Q: What are the two sequences?

A: The target is a DUF2750 domain-containing protein from Chitinophaga: MISEKEINALINQDANIRFEYTVKRIADFELVWVIEKAEKFILLGDNFGNYIFPIWPFKEFAEIFCVGEYADCRVSSIPLDEFLEVDIPHFREQGFKMSLFPLSTGKGGVVDIEMFLGVLGEELDKY

The starting nanobody, numbered sequentially, is: QVQLVESGGGLVQPGRSLRLSCAASGYDLSNSLNAWYRQAPGKQRELVASITSRGSTYYADSVKGRFTISRDNGKNTVYLQMNSLKPEDTAVYYCNVPNEDYWGQGTQVTVSS

Folding the sequences together gives this model.
């Protein structure tokens, strides 16, 4: 459970800060939050034809993204071990990129799968 | 205003080496993910190498063992050491901060006999 103060602090931060926060919280809580519509994961697109899989560190942040064209999306969680074993290999096959903690304003960075795995591995190795 | 400025590109013969530099201003590279991408004519831009804030690296299979990414935090600069260059390495090389979507303007590398 996260406070309103923490929510407001994070949604106003630069994409790099939201990215690092997301890695730390996913490693700590071992859950990945995602959005779905009609029983399918929602993918974002970019101006270069890439499909981008968005994830969030907490339910509340994914819910904040669900406005406008995403208002009918459902937020759900995936256990981290299942995400890494099942979903990541599928994303590689499909050529998806990832976004950690995107905002509905469309601002944010996009990372290749291998970059995500690198930073997550470093965080998991701390313990 | 953030700027990423690449340098060190040029024309070289196969088997030779080049070292690319990416100097940043207006942004501290030491606490971010840094990457080199390349784009050959008529091809999509591809990830070449990346380095995390803690120093872990990734390399594309096509360059593994030949290229090395590094960062000098004191100079706010990321490097790409390119050894044993091949004609297929010919491309414009771009410095990138992926999680902020910052890009340099690129530097041309041409490997030709």
């Amino acid at each position: 459970m996260i406070s309103e103060k923490e929510i407001n602090a994070l949604i106003n931060q630069d994409a790099n800060i939201r990215f690092e926060y997301t890695v730390k919280r996913i490693a700590d809580f071992e859950l990945v939050w995602v959005i779905e519509k009609a029983e399918k994961f929602i993918l974002l697109g970019d101006n270069f034809g890439n499909y981008i899989f968005p994830i969030w560190p907490f339910k509340e942040f994914a819910e904040i993204f669900c406005v406008g064209e995403y208002a009918d999306c459902r937020v759900s969680s995936i256990p981290l071990d299942e995400f890494l074993e099942v979903d990541i290999p599928h994303f590689r096959e499909q050529g998806f990129k990832m976004s950690l903690f995107p905002l509905s304003t469309g601002k944010g960075g996009v990372v290749d799968i291998e970059m995500f795995l690198g930073v997550l591995g470093e965080e998991l190795d701390k313990y | 205003q953030v700027q990423l400025v690449e340098s060190g590109g040029g024309l070289v013969q196969p088997g030779r080496s080049l070292r690319l530099s990416c100097a940043a201003s207006g942004y501290d590279l030491s606490n971010s993910l840094n990457a080199w991408y390349r784009q050959a004519p008529g091809k999509q831009r591809e990830l070449v190498a990346s380095i995390t804030s803690r120093g872990s690296t990734y390399y594309a299979d096509s360059v593994k063992g030949r290229f090395t990414i590094s960062r000098d935090n004191g100079k706010n600069t990321v490097y790409l050491q390119m050894n044993s260059l091949k004609p297929e390495d010919t491309a414009v090389y771009y410095c990138n901060v992926p999680n902020e979507d910052y890009w340099g303007q690129g530097t041309q590398v041409t490997v030709s006999s």

Q: Where is the site?

A: It spans two helical stretches of the target, Ala15 to Lys24 and Glu114 to Lys126, plus loop residues Gly109 to Asp112. All structures and binding outcomes here come from computation, not experiment. Each round is compared with the reference, the best design so far.

Q: How does the first round, Tyr58Glu + Asn99Phe, fare?

A: It is predicted to impair binding severely. Originally, CDR2's Tyr58 rests against target Glu114, while CDR3's Asn99 hydrogen-bonds to target Asn16 and touches Phe19. The variant has no reliable pose; charge repulsion at 58 or bulk at 99 could be responsible.

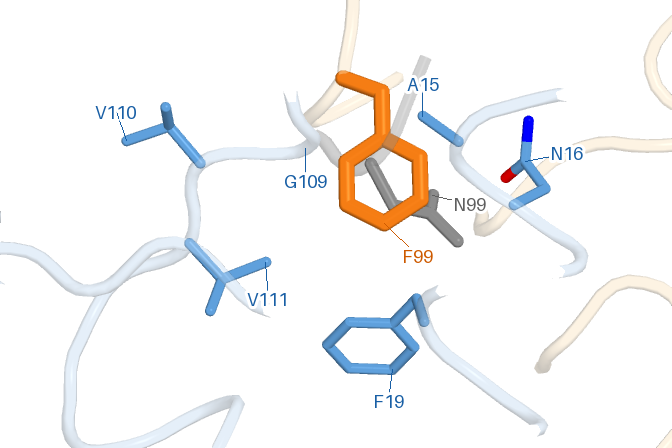
Asn99Phe near target Asn16 and Phe19, with the old side chain gray, the new one orange and target residues blue. Here and below, any dashes link polar atoms that lie close in one sampled model; the text counts only contacts that most of the models share.

Q: What about Asn31Ser + Arg54Tyr, in CDR1 and CDR2?

A: This is a better predicted binder and becomes the reference. Arg54 lies against target Glu122, near the like-charged Lys126. Tyr54 instead meets Glu20, Lys24 and Glu123, hydrogen-bonding to the last. Ser31 only grazes target Asn16, losing Asn31's backbone hydrogen bond, but binder Leu33 gains one there. Binder Ser53 also bonds to target Glu20, while Thr52 loses its bond to Glu122.

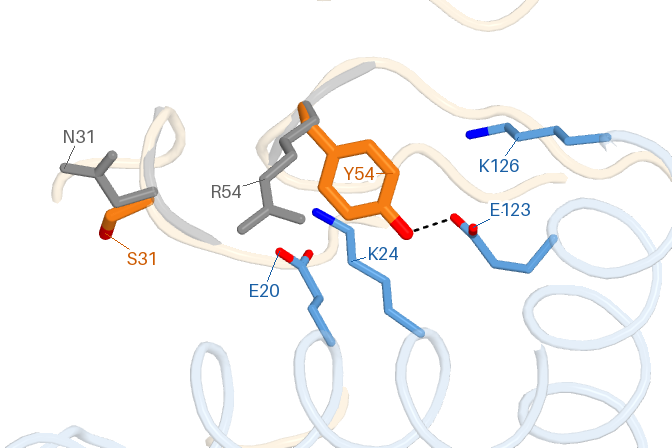
Arg54Tyr + Asn31Ser, the old binder laid onto the new pose, with target Glu20, Lys24, Glu123 and Lys126.

Q: And Ser53Trp + Ser56Gly, both in CDR2?

A: It is far inferior by the score. Ser53 bonds to target Glu20 through both backbone and side chain, whereas Ser56 only brushes Glu122 and Lys126. No dependable pose emerges. Tryptophan may crowd the helix, or glycine may loosen the loop.

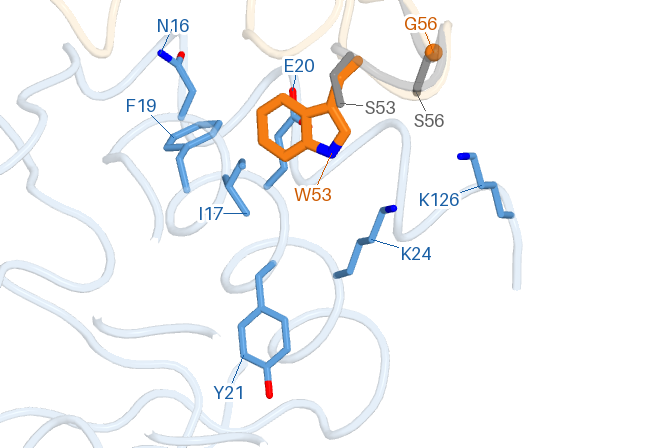
Ser53Trp + Ser56Gly laid onto the earlier pose, with target Glu20 and Lys126.

Q: What does the reversal Tyr54Arg do?

A: It is expected to reduce affinity. The pose shifts, arginine returns to target Glu122 beside Lys126, and the backbone bonds from binder Leu33 and Ser53 disappear. Since Ser31 stays, this isolates a benefit from Tyr54, plausibly from bridging the helices without charge repulsion.

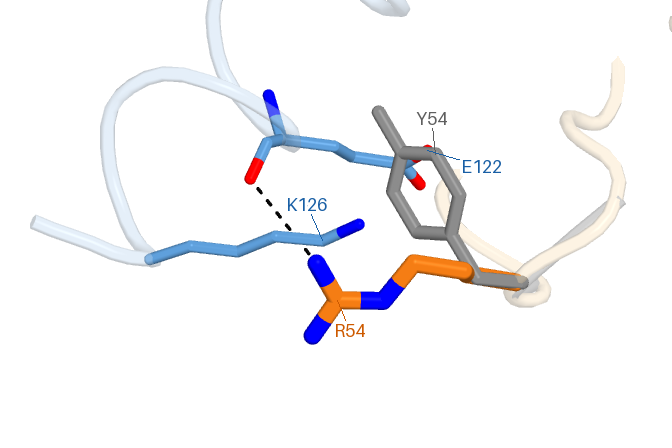
Tyr54Arg, the old binder laid onto the new pose, with target Glu122 and Lys126.

Q: How about Leu33Phe in CDR1?

A: The swap is predicted to be very damaging. Leu33 nestles against target Phe19 and Met115, with its backbone bonded to Asn16. Phenylalanine cannot be placed with confidence, suggesting that this hydrophobic patch lacks room for a ring.

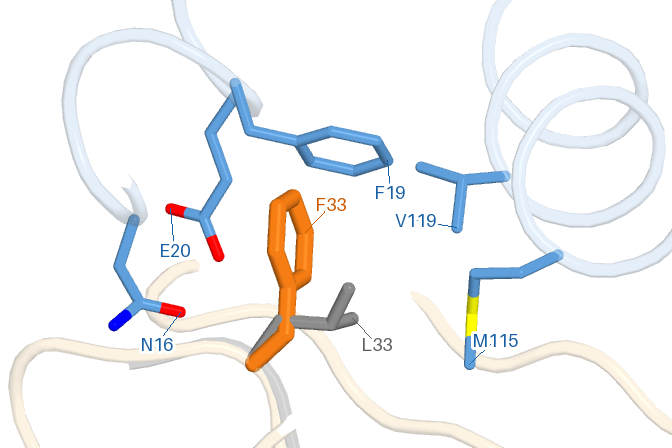
Leu33Phe laid onto the earlier pose, with target Asn16, Phe19 and Met115.

Q: And Leu33Tyr + Glu100Arg?

A: This is a much poorer predicted binder. Arginine could in principle relieve the repulsion between CDR3's Glu100 and target Asp14, but the pose is uncertain. Another ring replacing Leu33 fits the crowding explanation, although the swaps are not separated.

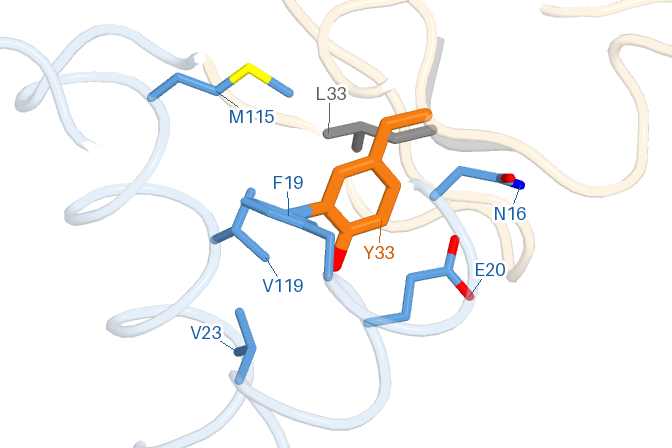
Leu33Tyr with target Asn16, Phe19 and Met115.

Q: What happens with Ser56Leu + Thr57Ile in CDR2?

A: The pair is predicted to improve binding greatly, and both swaps enter the reference. Where Ser56 makes glancing contact, Leu56 lies against target Glu122, Glu123 and Lys126, whose carbon stems offer nonpolar surface. Ile57, like threonine, only skims Glu122. The contacts point to leucine, though it is not tested alone.

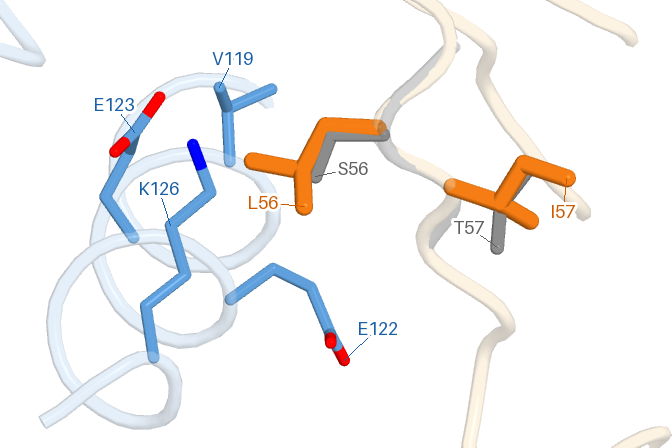
Ser56Leu + Thr57Ile with target Glu122, Glu123 and Lys126.

Q: What of Tyr54Phe?

A: A large drop in affinity is expected. The ring still meets target Glu20 and Lys24, but loses both its packing and its hydrogen bond with Glu123. Only the hydroxyl differs, so it appears to be an important anchor.

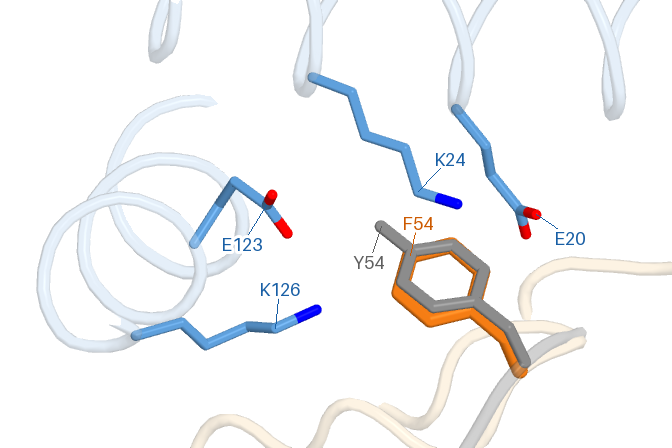
Tyr54Phe with target Glu20, Lys24 and Glu123.

Q: And Asn99Ile in CDR3?

A: It is superior by the score and joins the reference. In this pose Asn99 touches target Ala15, Asn16, Phe19 and Gly109 without hydrogen bonding. Isoleucine keeps the first three contacts, and probably suits the nonpolar alanine and phenylalanine better than an amide does.

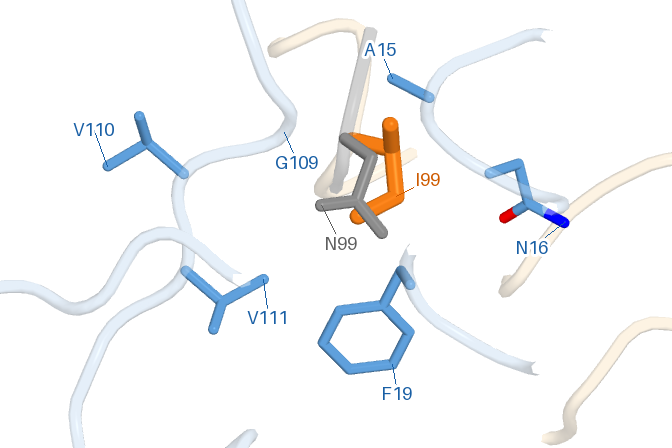
Asn99Ile with target Ala15, Asn16, Phe19 and Gly109.

Q: How does Ser53Asp + Ile57Val do?

A: It is predicted to impair binding. Asp53 trades serine's hydrogen bonds with target Glu20 for a like-charge encounter, the likely cost. Val57 remains as peripheral as isoleucine. New contacts, from binder Ser32 to target Asn16 and from Leu33 to Val119, apparently do not compensate.

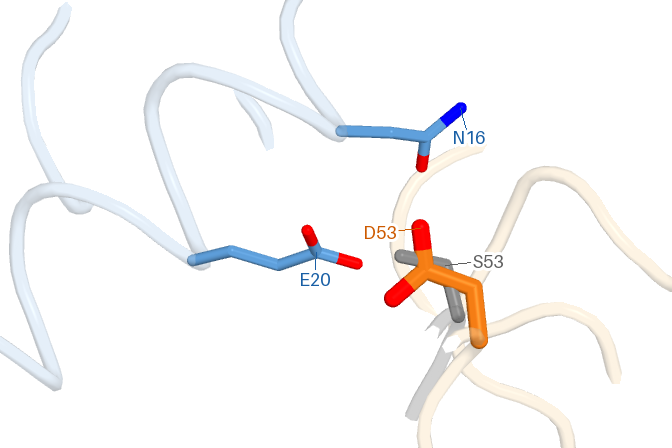
Ser53Asp with target Asn16 and Glu20.

Q: What about Leu56Glu + Ile57Tyr?

A: By the score, it is far inferior. Glu56 forms a salt bridge with target Lys126, but sits near the negative Glu123 and gives up leucine's packing on both glutamates. Tyr57 hardly reaches the target. Binder Tyr54 also loses packing on Glu123, and the bonds to target Asn16 rearrange. One salt bridge seems a poor exchange on this mixed-charge surface.

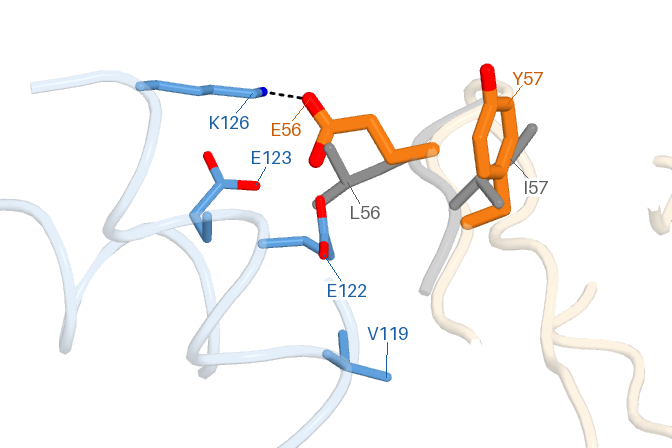
Leu56Glu + Ile57Tyr with target Glu122, Glu123 and Lys126.

Q: And Ser53Lys?

A: It is expected to reduce affinity sharply. Lysine lies against target Ile17 instead of pairing with Glu20, and serine's bonds are lost. Binder Thr52 and Tyr54 pick up bonds to Glu20, but Tyr54 leaves Lys24 and CDR1 loses contacts with Asn16. Together with the aspartate and tryptophan variants, this suggests that position 53 wants a small, neutral hydrogen-bond donor.

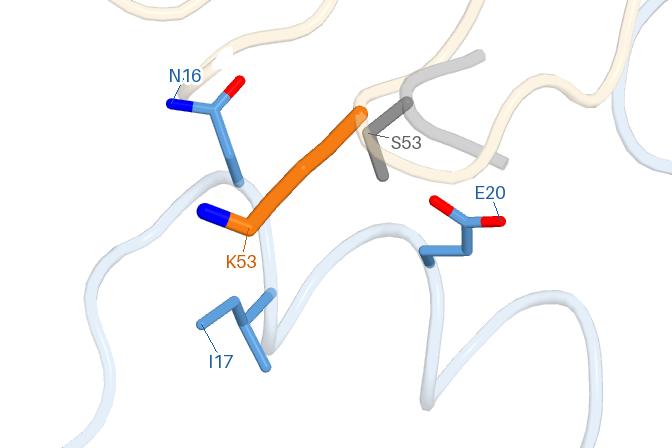
Ser53Lys with target Asn16, Ile17 and Glu20.

Q: How does Leu56Phe fare?

A: It gives a much poorer predicted binder. Leucine's fit against target Glu122, Glu123 and Lys126 gives way to an unreliable pose. Hydrophobicity alone seems insufficient, and a rigid ring may be the wrong shape.

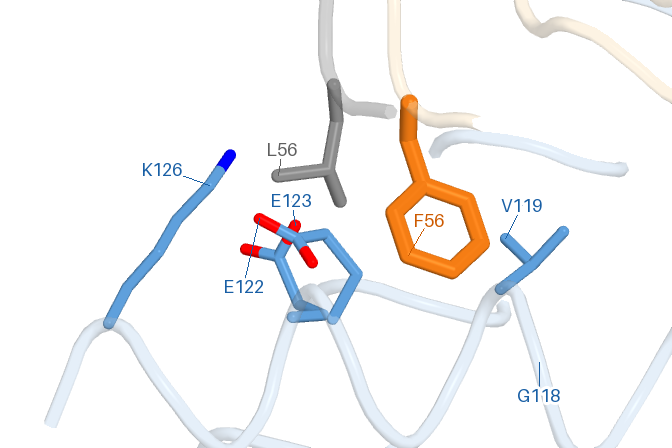
Leu56Phe with target Glu122, Glu123 and Lys126.

Q: And Ser32Val + Tyr58Glu, in CDR1 and CDR2?

A: The pair is predicted to be highly damaging. Val32 still touches target Asn16, and Glu58 keeps tyrosine's partners, Gly118 and Glu122. However, Asn16 loses its backbone bonds from binder Ser31 and Leu33, bonding to Tyr27 and Glu100 instead. Valine may disturb CDR1, or glutamate may suit the acidic helix poorly; the contacts do not settle which.

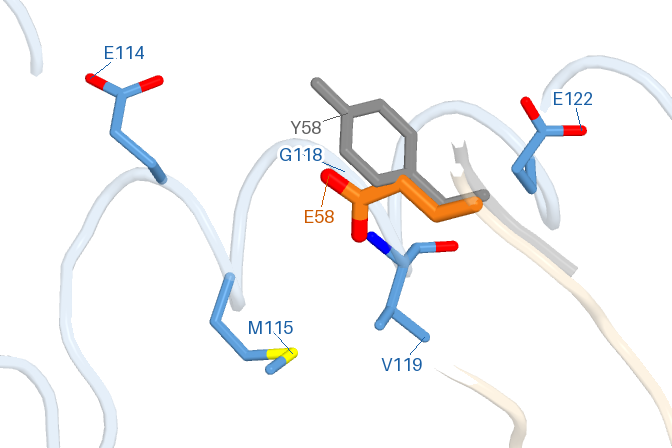
Tyr58Glu with target Glu114, Gly118 and Glu122.

Q: What does Tyr54Leu + Leu56Phe do?

A: A severe loss of binding is predicted, with no trustworthy pose. Leu54 lacks the hydroxyl that bonds to target Glu123, and Phe56 is already very damaging alone, so the effect of Leu54 cannot be separated.

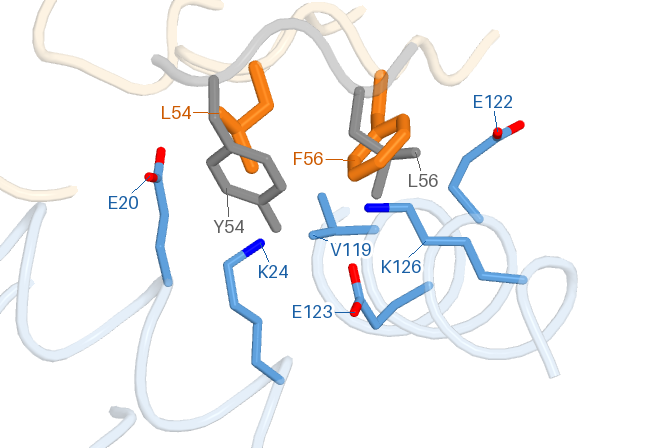
Tyr54Leu + Leu56Phe with target Glu20, Lys24, Glu123 and Lys126.

Q: And Thr52Ile + Tyr58Arg in CDR2?

A: It is markedly inferior by the score. Thr52 just grazes target Glu20 and Val119, while Tyr58 covers Gly118 and Glu122. The variant has no credible pose to explain the loss. A flat ring may suit the surface over glycine better than either charge does, but position 58 never changes alone.

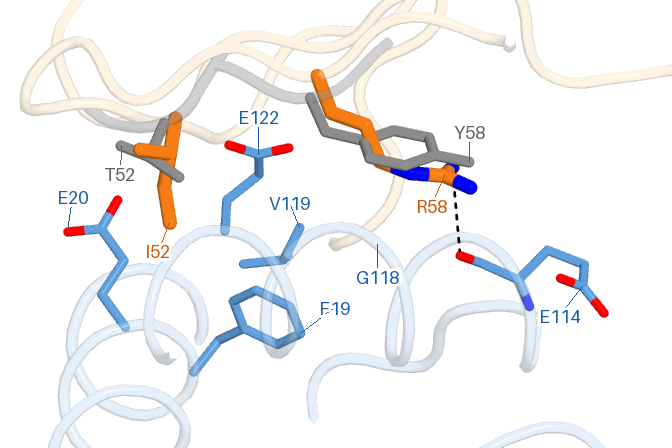
Thr52Ile + Tyr58Arg with target Glu20, Gly118, Val119 and Glu122.

Q: Which design is best overall?

A: The one carrying Asn31Ser + Arg54Tyr + Ser56Leu + Thr57Ile + Asn99Ile, a far better predicted binder than the start, with a confidently modelled interface: QVQLVESGGGLVQPGRSLRLSCAASGYDLSSSLNAWYRQAPGKQRELVASITSYGLIYYADSVKGRFTISRDNGKNTVYLQMNSLKPEDTAVYYCNVPIEDYWGQGTQVTVSS

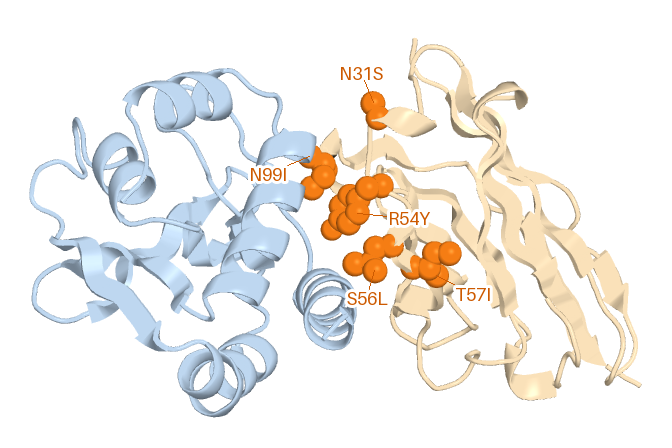
The final complex, target pale blue and binder pale orange, with side chains that differ from the start as orange spheres.

Q: What does this target want from a binder?

A: The predictions favor aliphatic side chains on its hydrophobic patch: Leu33 against target Phe19 and Met115, and Ile99 against Ala15 and Phe19. Binder Tyr37, Leu47, Ser50 and Pro98 also surround Met115, with Tyr37 bonding to Asp112, though these positions are never varied. CDR1's backbone holds target Asn16.

On the charged surface, they favor neutral CDR2 residues: a small Ser53 bonding to target Glu20, Tyr54 with its hydroxyl reaching Glu123, and Leu56 lying across Glu122, Glu123 and Lys126. They argue against rings at binder positions 33 and 56, charge or bulk at 53, and replacing Tyr54. On the weaker evidence of paired swaps, they also disfavor charge at 56 or 58.